Biochemist: The target is cytochrome b562 from an unclassified Marinomonas, and the binder is an 89-residue minibinder.
Target sequence: MKRFFATCVCLISTTAFAQGSCEETNLYQYMEDLKTELKSFSFEVKKGDLAQAGTRIDLMKSLLSQSRDEEPFLFREKGLEGEELTLRQSQYQKGIDRLIGQFEKIESAIEKNDAAQVKALLSDVGKSRKKGHRAFNGDC
Starting binder, the first template: SEEVEEELDELFEQLLAAVDDYDAQEAIFKQMVRVAYGVEELSEEVEAEIFDTVNEFMLAELRYKNNREALYQLVQLYIQRFGALIAAQ

Predicted starting complex, target first:
């Protein structure tokens, strides 16, 4: 008497699932992590500790680079397709690249120990991040 | 002035010819702002607004590509928006 149980095959799905809300996206998490690092960076700049603040630049640039590879949830929410989706994705990526460039300018100002320039550039980063969030993430 | 308007009209023709070329359209919008306001240098705040303006224009171009008059009027409105920004800088 031999009965052979059908083996349950665990299928590992390689398909990307549509994310149900903007808060469930990788991009949301990268932006939250960036916000946390930026708060610490700003505090250290206020204290005049440019060396400590400077240690965060590589992580913040890495979070932006990972964000660059994501599709903003707003594009899916609006149902963008075809040429418009391609254009909006390109515009998003250029916005990320501008923000990375702003951090590179901050890094240079830190190397020159120019605290006033670091503060001015940090203000520009804040404005750019706010505009980018509004343009590409909506209310998320 | 009439000379400024003629130069802006020529730049608009160049803008339409630079379809899908962000770098070319950015350079043309920068020159339009310089000509319209008689400035040589553009602040970082003005350049950031040009980035947004080029993005808006490329979307409008995609949607209205057969309507030169609508695009012309839109570009005039874009250039006008820089007045307050340049005056503040």
């Amino acid at each position: 008497m031999k009965r052979f149980f059908a083996t349950c095959v665990c299928l590992i799905s390689t398909t990307a699932f549509a994310q149900g809300s903007c808060e469930e996206t990788n991009l949301y998490q990268y932006m939250e992590d960036l916000k946390t690092e930026l708060k610490s960076f700003s505090f250290e700049v206020k204290k005049g500790d440019l060396a400590q603040a400077g240690t965060r630049i590589d992580l913040m640039k890495s979070l932006l680079s990972q964000s660059r590879d994501e599709e903003p949830f707003l594009f899916r929410e609006k149902g963008l397709e075809g040429e418009e989706l391609t254009l909006r994705q390109s515009q998003y990526q250029k916005g990320i690249d501008r923000l990375i460039g702003q951090f590179e300018k901050i890094e240079s100002a830190i190397e020159k120990n120019d605290a006033a320039q670091v503060k001015a550039l940090l203000s520009d980063v804040g404005k750019s991040r706010k505009k980018g969030h509004r343009a590409f993430n909506g209310d998320c | 002035s009439e000379e400024v308007e003629e130069e802006l009209d020529e730049l608009f023709e160049q803008l339409l010819a630079a379809v899908d070329d962000y770098d070319a359209q950015e350079a043309i919008f920068k020159q339009m702002v310089r000509v319209a306001y008689g400035v040589e240098e553009l602040s970082e705040e003005v350049e950031a607004e040009i980035f947004d303006t080029v993005n808006e224009f490329m979307l409008a171009e995609l949607r209205y590509k057969n309507n030169r008059e609508a695009l012309y009027q839109l570009v005039q409105l874009y250039i006008q928006r820089f007045g307050a920004l340049i005056a503040a800088q």
Structures and outcomes alike are computed, not measured: each effect reported here is read from an interface score that a structure prediction model gives. Trial 1 makes two replacements on the binder's helix 3, F51E and N55D. What happens when an aromatic and a neutral amide both become acids?

Structural biologist: The pair is predicted to bind worse than the template. F51 packs on the target's K94, G95 and R98, whereas E51 offers only a salt bridge with R98. D55 keeps N55's backbone hydrogen bond to the target's Q91 and adds a salt bridge with K94, but the binder's E49 loses its salt bridge with K131. A likely reason is that one charge pair doesn't repay the lost aromatic packing. The template stays as it was.

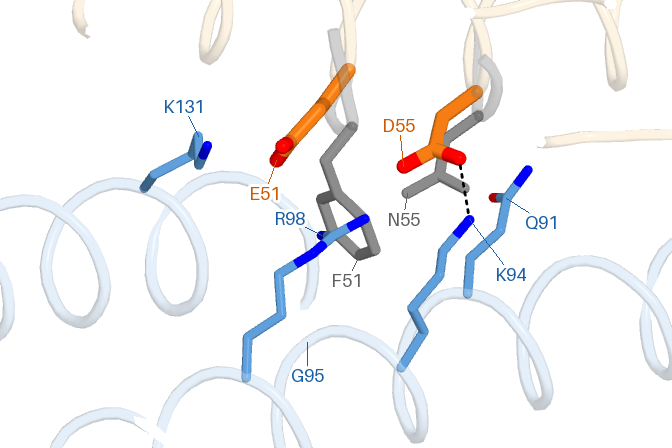
Close-up of F51E and N55D, old side chains gray and new ones orange, with the target's Q91, K94, G95, R98 and K131 in blue. Here and below, any dashes link polar atoms that lie close in one sampled model; the text follows the consensus of the predictions, so the two can differ.

Biochemist: Trial 2 also changes two neighbors on helix 3: F51V, which shortens a nonpolar side chain, and D52H, which swaps an acid for an imidazole. How does that pair fare?

Structural biologist: Predicted affinity is far lower. In the template, F51 covers K94, G95 and R98 of the target, and D52 forms a salt bridge with K131. The model can't place V51 or H52 with confidence, so no new contacts can be read. Valine is smaller than phenylalanine and histidine lacks aspartate's negative charge, which probably weakens both contacts, but the two effects can't be separated. Neither replacement is kept.

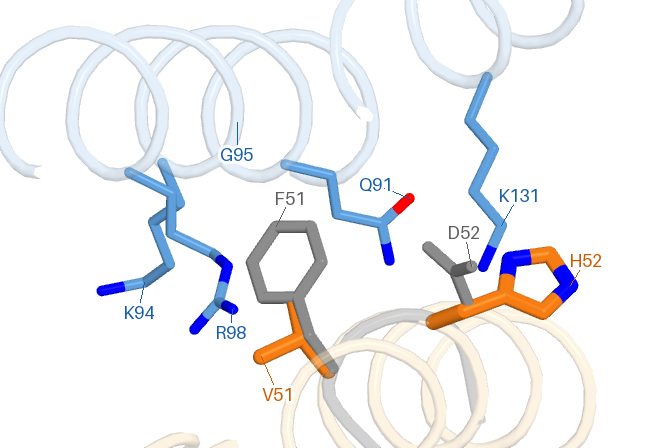
Close-up of F51V and D52H, laid onto the earlier design's pose, with the target's Q91, K94, G95, R98 and K131.

Biochemist: Trial 3 returns to N55D, now paired with S43T in the loop before helix 3. Does the acid at 55 behave differently with F51 intact?

Structural biologist: This pair, too, is computed to be unfavorable. Neither S43 nor T43 holds a steady contact with the target. D55 keeps the backbone hydrogen bond and the packing on the target's Q91, and again gains a salt bridge with K94. On contacts alone that looks like a gain, so they don't explain the result. The template is still the starting design.

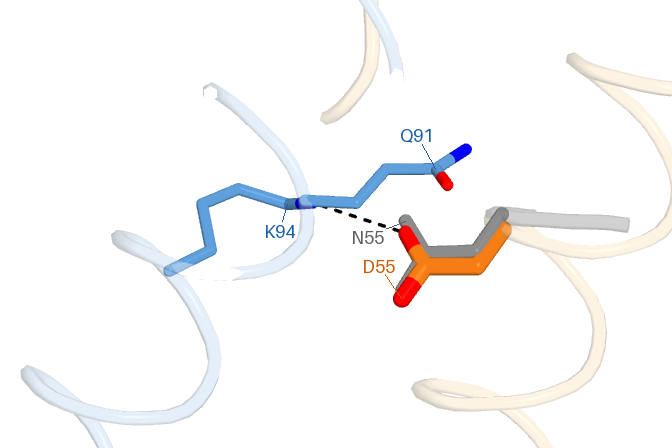
Close-up of N55D with the target's Q91 and K94.

Biochemist: Trial 4 is a single replacement on helix 3, D52L. It trades a charge for a nonpolar side chain, opposite a lysine. Which matters more there?

Structural biologist: The nonpolar side chain, by this prediction: D52L is computed to be favorable. D52's salt bridge with the target's K131 is gone, but L52 packs on that same lysine, whose long side chain is largely hydrocarbon. The binder's F51 also gains packing on the target's F136, and E44 no longer sits close to the like-charged D124. The added nonpolar contact probably outweighs the lost charge pair. L52 enters the template.

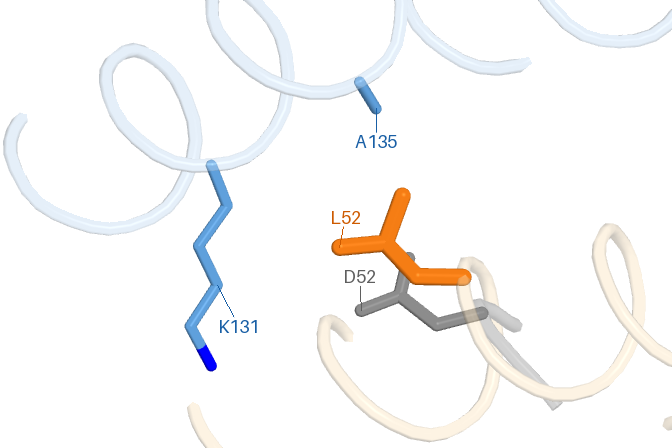
Close-up of D52L with the target's K131 and A135.

Biochemist: Trial 5 tries the same kind of change at another helix 3 position, N55L, again alone. Does leucine suit this site as well?

Structural biologist: Not in this template: predicted affinity is far lower. N55 packs on the target's Q91 and makes a hydrogen bond to it through the binder's backbone. L55 can't be placed with confidence, so there are no contacts to show what goes wrong. N55 stays.

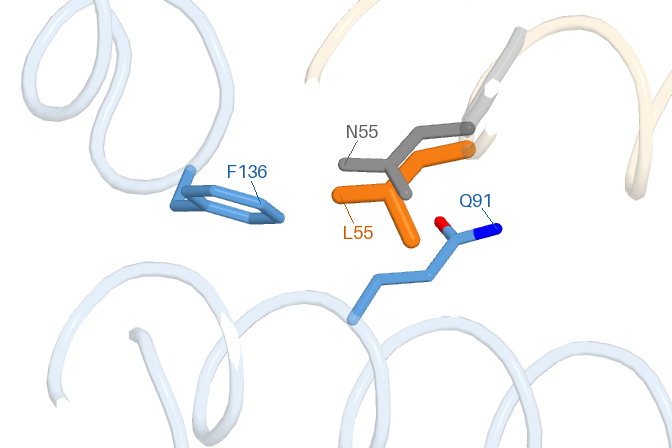
Close-up of N55L, laid onto the earlier design's pose, with the target's Q91 and F136.

Biochemist: Trial 6 puts N55D into the template that carries L52, together with L85I on helix 4. What do they do?

Structural biologist: Together they are predicted to bind far worse. L85 has no steady contact with the target, and leucine to isoleucine is a small change in shape. N55 holds Q91 as before, but neither D55 nor I85 is confidently placed. The contacts don't explain the size of the drop, and the trial can't assign it to one replacement. The template doesn't change.

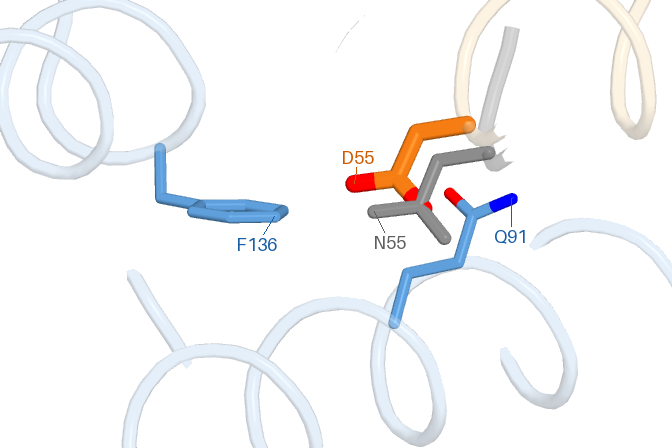
Close-up of N55D with the target's Q91 and F136.

Biochemist: Trial 7 makes three replacements on helix 3: E45Y, F51D and L62F. An acid becomes aromatic, an aromatic becomes an acid, and a leucine grows. What is the result?

Structural biologist: The set is computed to be strongly unfavorable. In the template, E45 has a salt bridge with the target's K127, F51 packs on K94, G95, R98 and F136, and L62 packs on E83 and E84. None of the three new side chains has a confident position. Aspartate is too small and polar to replace phenylalanine's packing, which probably contributes, though the three effects can't be told apart. All three are dropped.

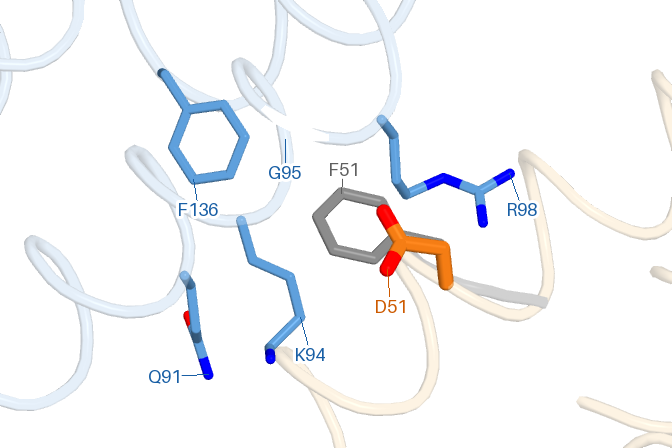
Close-up of F51D, laid onto the earlier design's pose, with the target's Q91, K94, G95, R98 and F136.

Biochemist: Trial 8 goes back to position 52 with L52W and adds L62K, both on helix 3. Does a larger nonpolar group at 52, with a positive charge near the target's acids, help?

Structural biologist: No, this pair is predicted to bind far worse. L52 packs on the target's K131, and L62 on E83 and E84. A lysine at 62 could in principle pair with those glutamates, but the model places neither W52 nor K62 confidently. Tryptophan's bulk may not fit where leucine does, but that is only an inference. L52 and L62 remain.

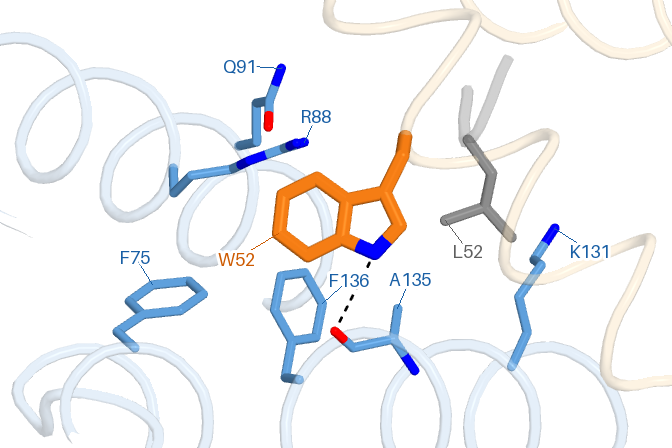
Close-up of L52W with the target's F75, R88, Q91, K131, A135 and F136.

Biochemist: Trial 9 pairs M58R with L59V, side by side on helix 3. One adds a positive charge and the other trims a nonpolar side chain. How does the template respond?

Structural biologist: Predicted affinity is far lower. M58 only brushes the target's L87 and Q91, and R58 does no more. L59 packs on L87 and R88, while the smaller V59 keeps only R88. The binder's L62 picks up L87, but that doesn't rescue the pair. Lost nonpolar contact at 59 is a plausible part of the cost, and the arginine's share is unknown. Neither is carried forward.

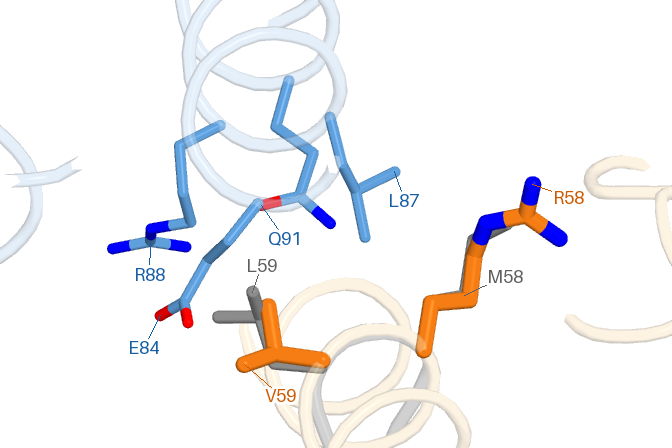
Close-up of M58R and L59V with the target's E84, L87, R88 and Q91.

Biochemist: Trial 10 combines F51Y, which keeps the ring and adds a hydroxyl, with another test of N55L. Both are on helix 3. What happens?

Structural biologist: The combination is predicted to bind far worse, and the binder shifts on the target. Y51 leaves K94, G95 and R98 and packs on K131 and A135. L55 packs on Q91 and F136, but the backbone hydrogen bond to Q91 is lost. Elsewhere, the binder's E44 loses its salt bridge with R98 and its contact with D124, and L59 lets go of L87. The new packing probably doesn't make up for those losses. F51 and N55 stay in the template.

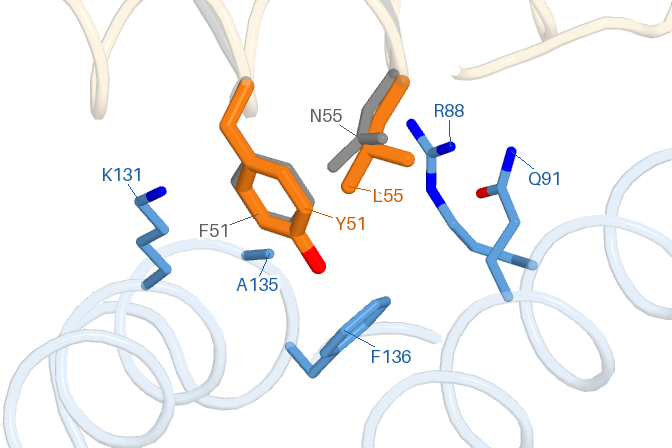
Close-up of F51Y and N55L, the old binder laid onto the new pose, with the target's R88, Q91, K131, A135 and F136.

Biochemist: Trial 11 keeps N55 and tests F51Y with V19K, a loop position. What does tyrosine do in this setting?

Structural biologist: The pair is computed to be strongly favorable. The pose shifts again, and Y51 now packs on the target's K131, A135 and F136. On the binder's helix 2, Y22 gains a hydrogen bond to S90 and packing on Q91, and D23 gains a salt bridge with K94. In exchange, E44 loses R98 and D124, and E45 loses its salt bridge with K127. The added helix 2 contacts probably help. K19 has no steady contact with the target, so its share is unclear. Both K19 and Y51 join L52 in the template.

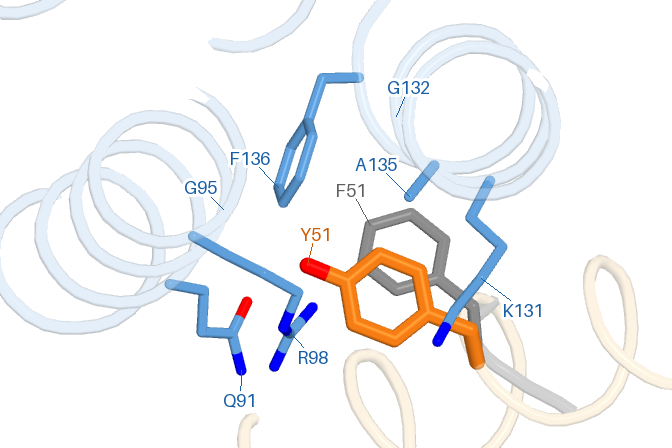
Close-up of F51Y, the old binder laid onto the new pose, with the target's Q91, G95, R98, K131, G132, A135 and F136.

Biochemist: Trial 12 has three replacements: A27E on helix 2, with N55L and M58Q on helix 3. How does leucine at 55 do in the shifted pose?

Structural biologist: Predicted affinity is higher for the set. L55 keeps the backbone hydrogen bond to the target's Q91 and adds packing on F136. Q58 replaces methionine's packing on Q91 with a hydrogen bond, and E26 gains a salt bridge with R98. E27 touches nothing steadily. Some contacts go: E45 with K130, A48 with R134, and Y51 with A135. Leucine against the aromatic F136 is a sensible nonpolar match, but no trial isolates it here. All three replacements enter the template.

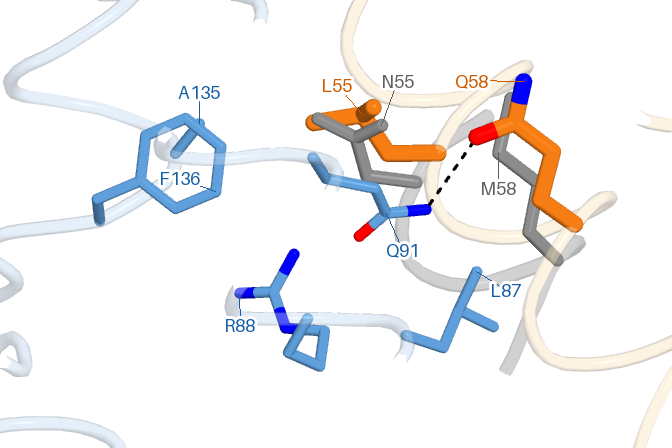
Close-up of N55L and M58Q with the target's L87, R88, Q91, A135 and F136.

Biochemist: Trial 13 varies the two helix 3 leucines, with L52V and L55F. One shrinks and the other becomes aromatic. Does the packing hold?

Structural biologist: Much of it does, yet the pair is predicted to bind far worse. V52 still packs on the target's R134 and A135. F55 packs on Q91, A135 and F136 but loses the backbone hydrogen bond to Q91. On helix 2, Y22 loses its contacts with S90, Q91 and K94. That suggests a poorer overall fit, though the contacts don't show which replacement causes it. Both leucines stay.

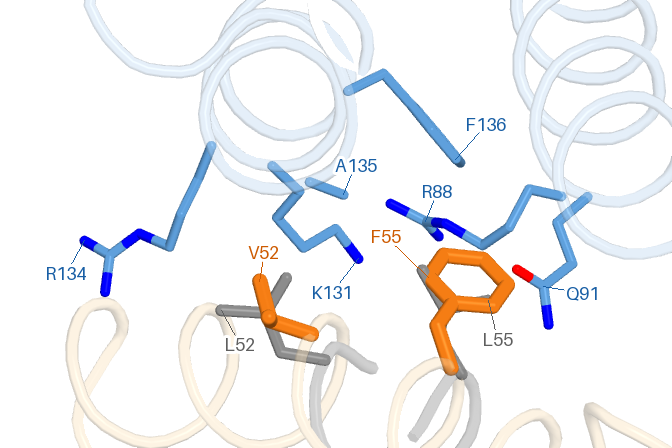
Close-up of L52V and L55F with the target's R88, Q91, K131, R134, A135 and F136.

Biochemist: Trial 14 is a single replacement on helix 2, Y22L, which removes both the ring and the hydroxyl. How much does that tyrosine matter?

Structural biologist: Little, it seems: predicted affinity is about the same. Y22 makes a hydrogen bond to the target's S90 and packs on S90, Q91 and K94, while L22 packs only on K94. The binder's Q58 gains contact with L87, which may offset part of the loss. With no clear gain, Y22 stays in the template.

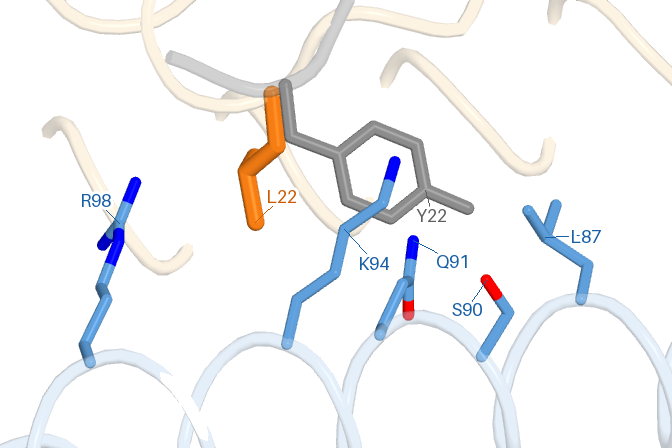
Close-up of Y22L with the target's L87, S90, Q91, K94 and R98.

Biochemist: Trial 15 changes three helix 3 positions at once: L52F, L55Y and L62M. Can larger or more flexible side chains do the work of these leucines?

Structural biologist: Not as a set, which is computed to be strongly unfavorable. In the template, L52 packs on the target's R134 and A135, L55 on Q91 and F136, and L62 on E83, E84 and L87. None of the replacements is placed with confidence. The aromatic rings may be too bulky for the space the leucines fill, but the trial can't say which change costs most. The template is unchanged.

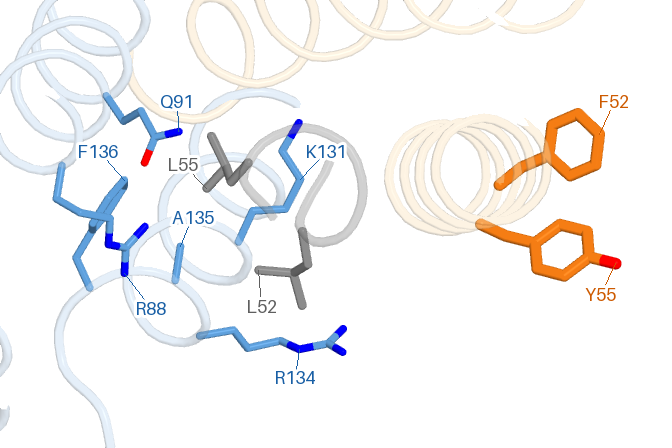
Close-up of L52F and L55Y, laid onto the earlier design's pose, with the target's R88, Q91, K131, R134, A135 and F136.

Biochemist: Trial 16 replaces two helix 2 acids, D23I and E26W, and adds L59V on helix 3. What follows when the acids become nonpolar?

Structural biologist: The set is predicted to bind far worse. D23 has salt bridges with the target's K94 and R98, and E26 with R98 and K131. L59 packs on E84 and L87. Isoleucine and tryptophan carry no charge to pair with those basic residues, a probable part of the loss, and valine at 59 is smaller. No new side chain is confidently placed. D23, E26 and L59 are retained.

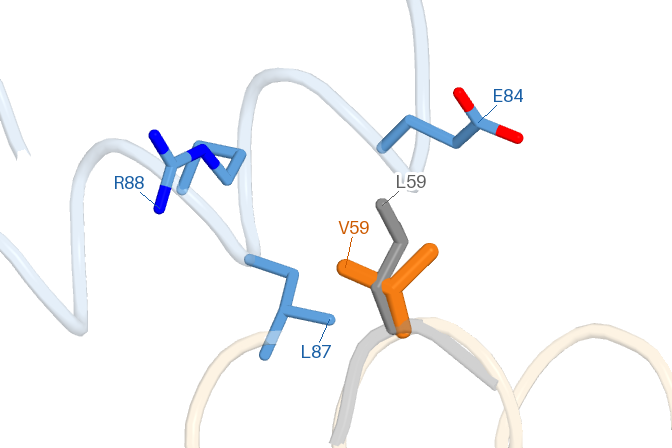
Close-up of L59V, laid onto the earlier design's pose, with the target's E84, L87 and R88.

Biochemist: Trial 17 is a single replacement on helix 3, E45I. Does this acid matter by itself?

Structural biologist: It appears to, since predicted affinity is far lower. E45 has a salt bridge with the target's R134, and I45 merely grazes that arginine. The binder shifts: E44 takes up a salt bridge with R134 and Y22 packs on R98, but Y22 loses S90, Q91 and K94. Uncharged isoleucine can't pair with arginine, which probably starts the trouble. E45 stays.

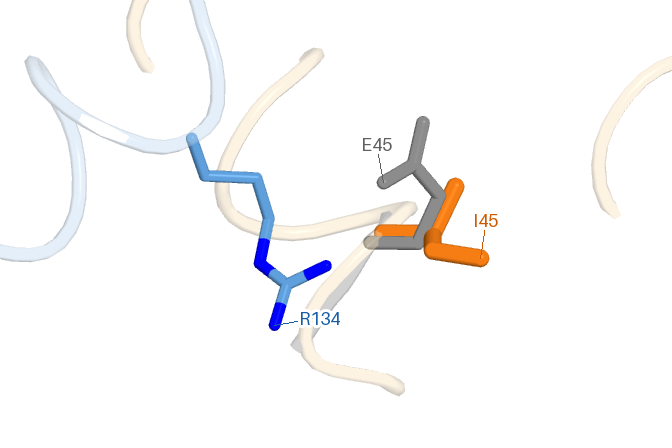
Close-up of E45I, the old binder laid onto the new pose, with the target's R134.

Biochemist: Which design stands at the end, and what does it carry?

Structural biologist: The best is the template from trial 12, with V19K, A27E, F51Y, D52L, N55L and M58Q. It is predicted to bind far better than the starting design.
Final binder: SEEVEEELDELFEQLLAAKDDYDAQEEIFKQMVRVAYGVEELSEEVEAEIYLTVLEFQLAELRYKNNREALYQLVQLYIQRFGALIAAQ

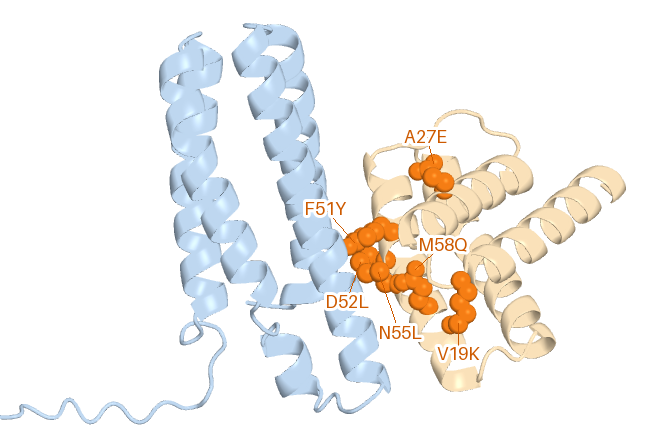
The whole final complex, target pale blue and binder pale orange, with the side chains that differ from the start shown as orange spheres.

Biochemist: What, then, does this target want from a binder?

Structural biologist: The predictions favor a nonpolar strip on helix 3 flanked by acids. Leucine at 52 has the clearest support, because D52L improves the design alone; histidine, tryptophan, valine and phenylalanine there appear only in losing combinations. Position 51 favors a large aromatic. Tyrosine wins beside K19 but loses beside L55 in an earlier template, while glutamate, aspartate and valine all sit in losing sets.

Position 55 depends on its surroundings: leucine fails alone early on, then belongs to a winning set once the pose has shifted. Aspartate there loses in three pairings, despite gaining a salt bridge in two. Leucines at 59 and 62 look worth keeping, though their replacements were never tested alone. At 58, glutamine can hydrogen bond to the target's Q91.

Around that strip, the target's K94, R98, K131 and R134 call for acids, supplied by D23, E26, E45 and E49. E45 has the firmest support, from a single replacement. R63 suits the opposite charge of the target's E84. Position 22 tolerates tyrosine or leucine.

What to avoid is removing those acids, trimming the nonpolar side chains, or assuming that one new salt bridge will pay for lost packing.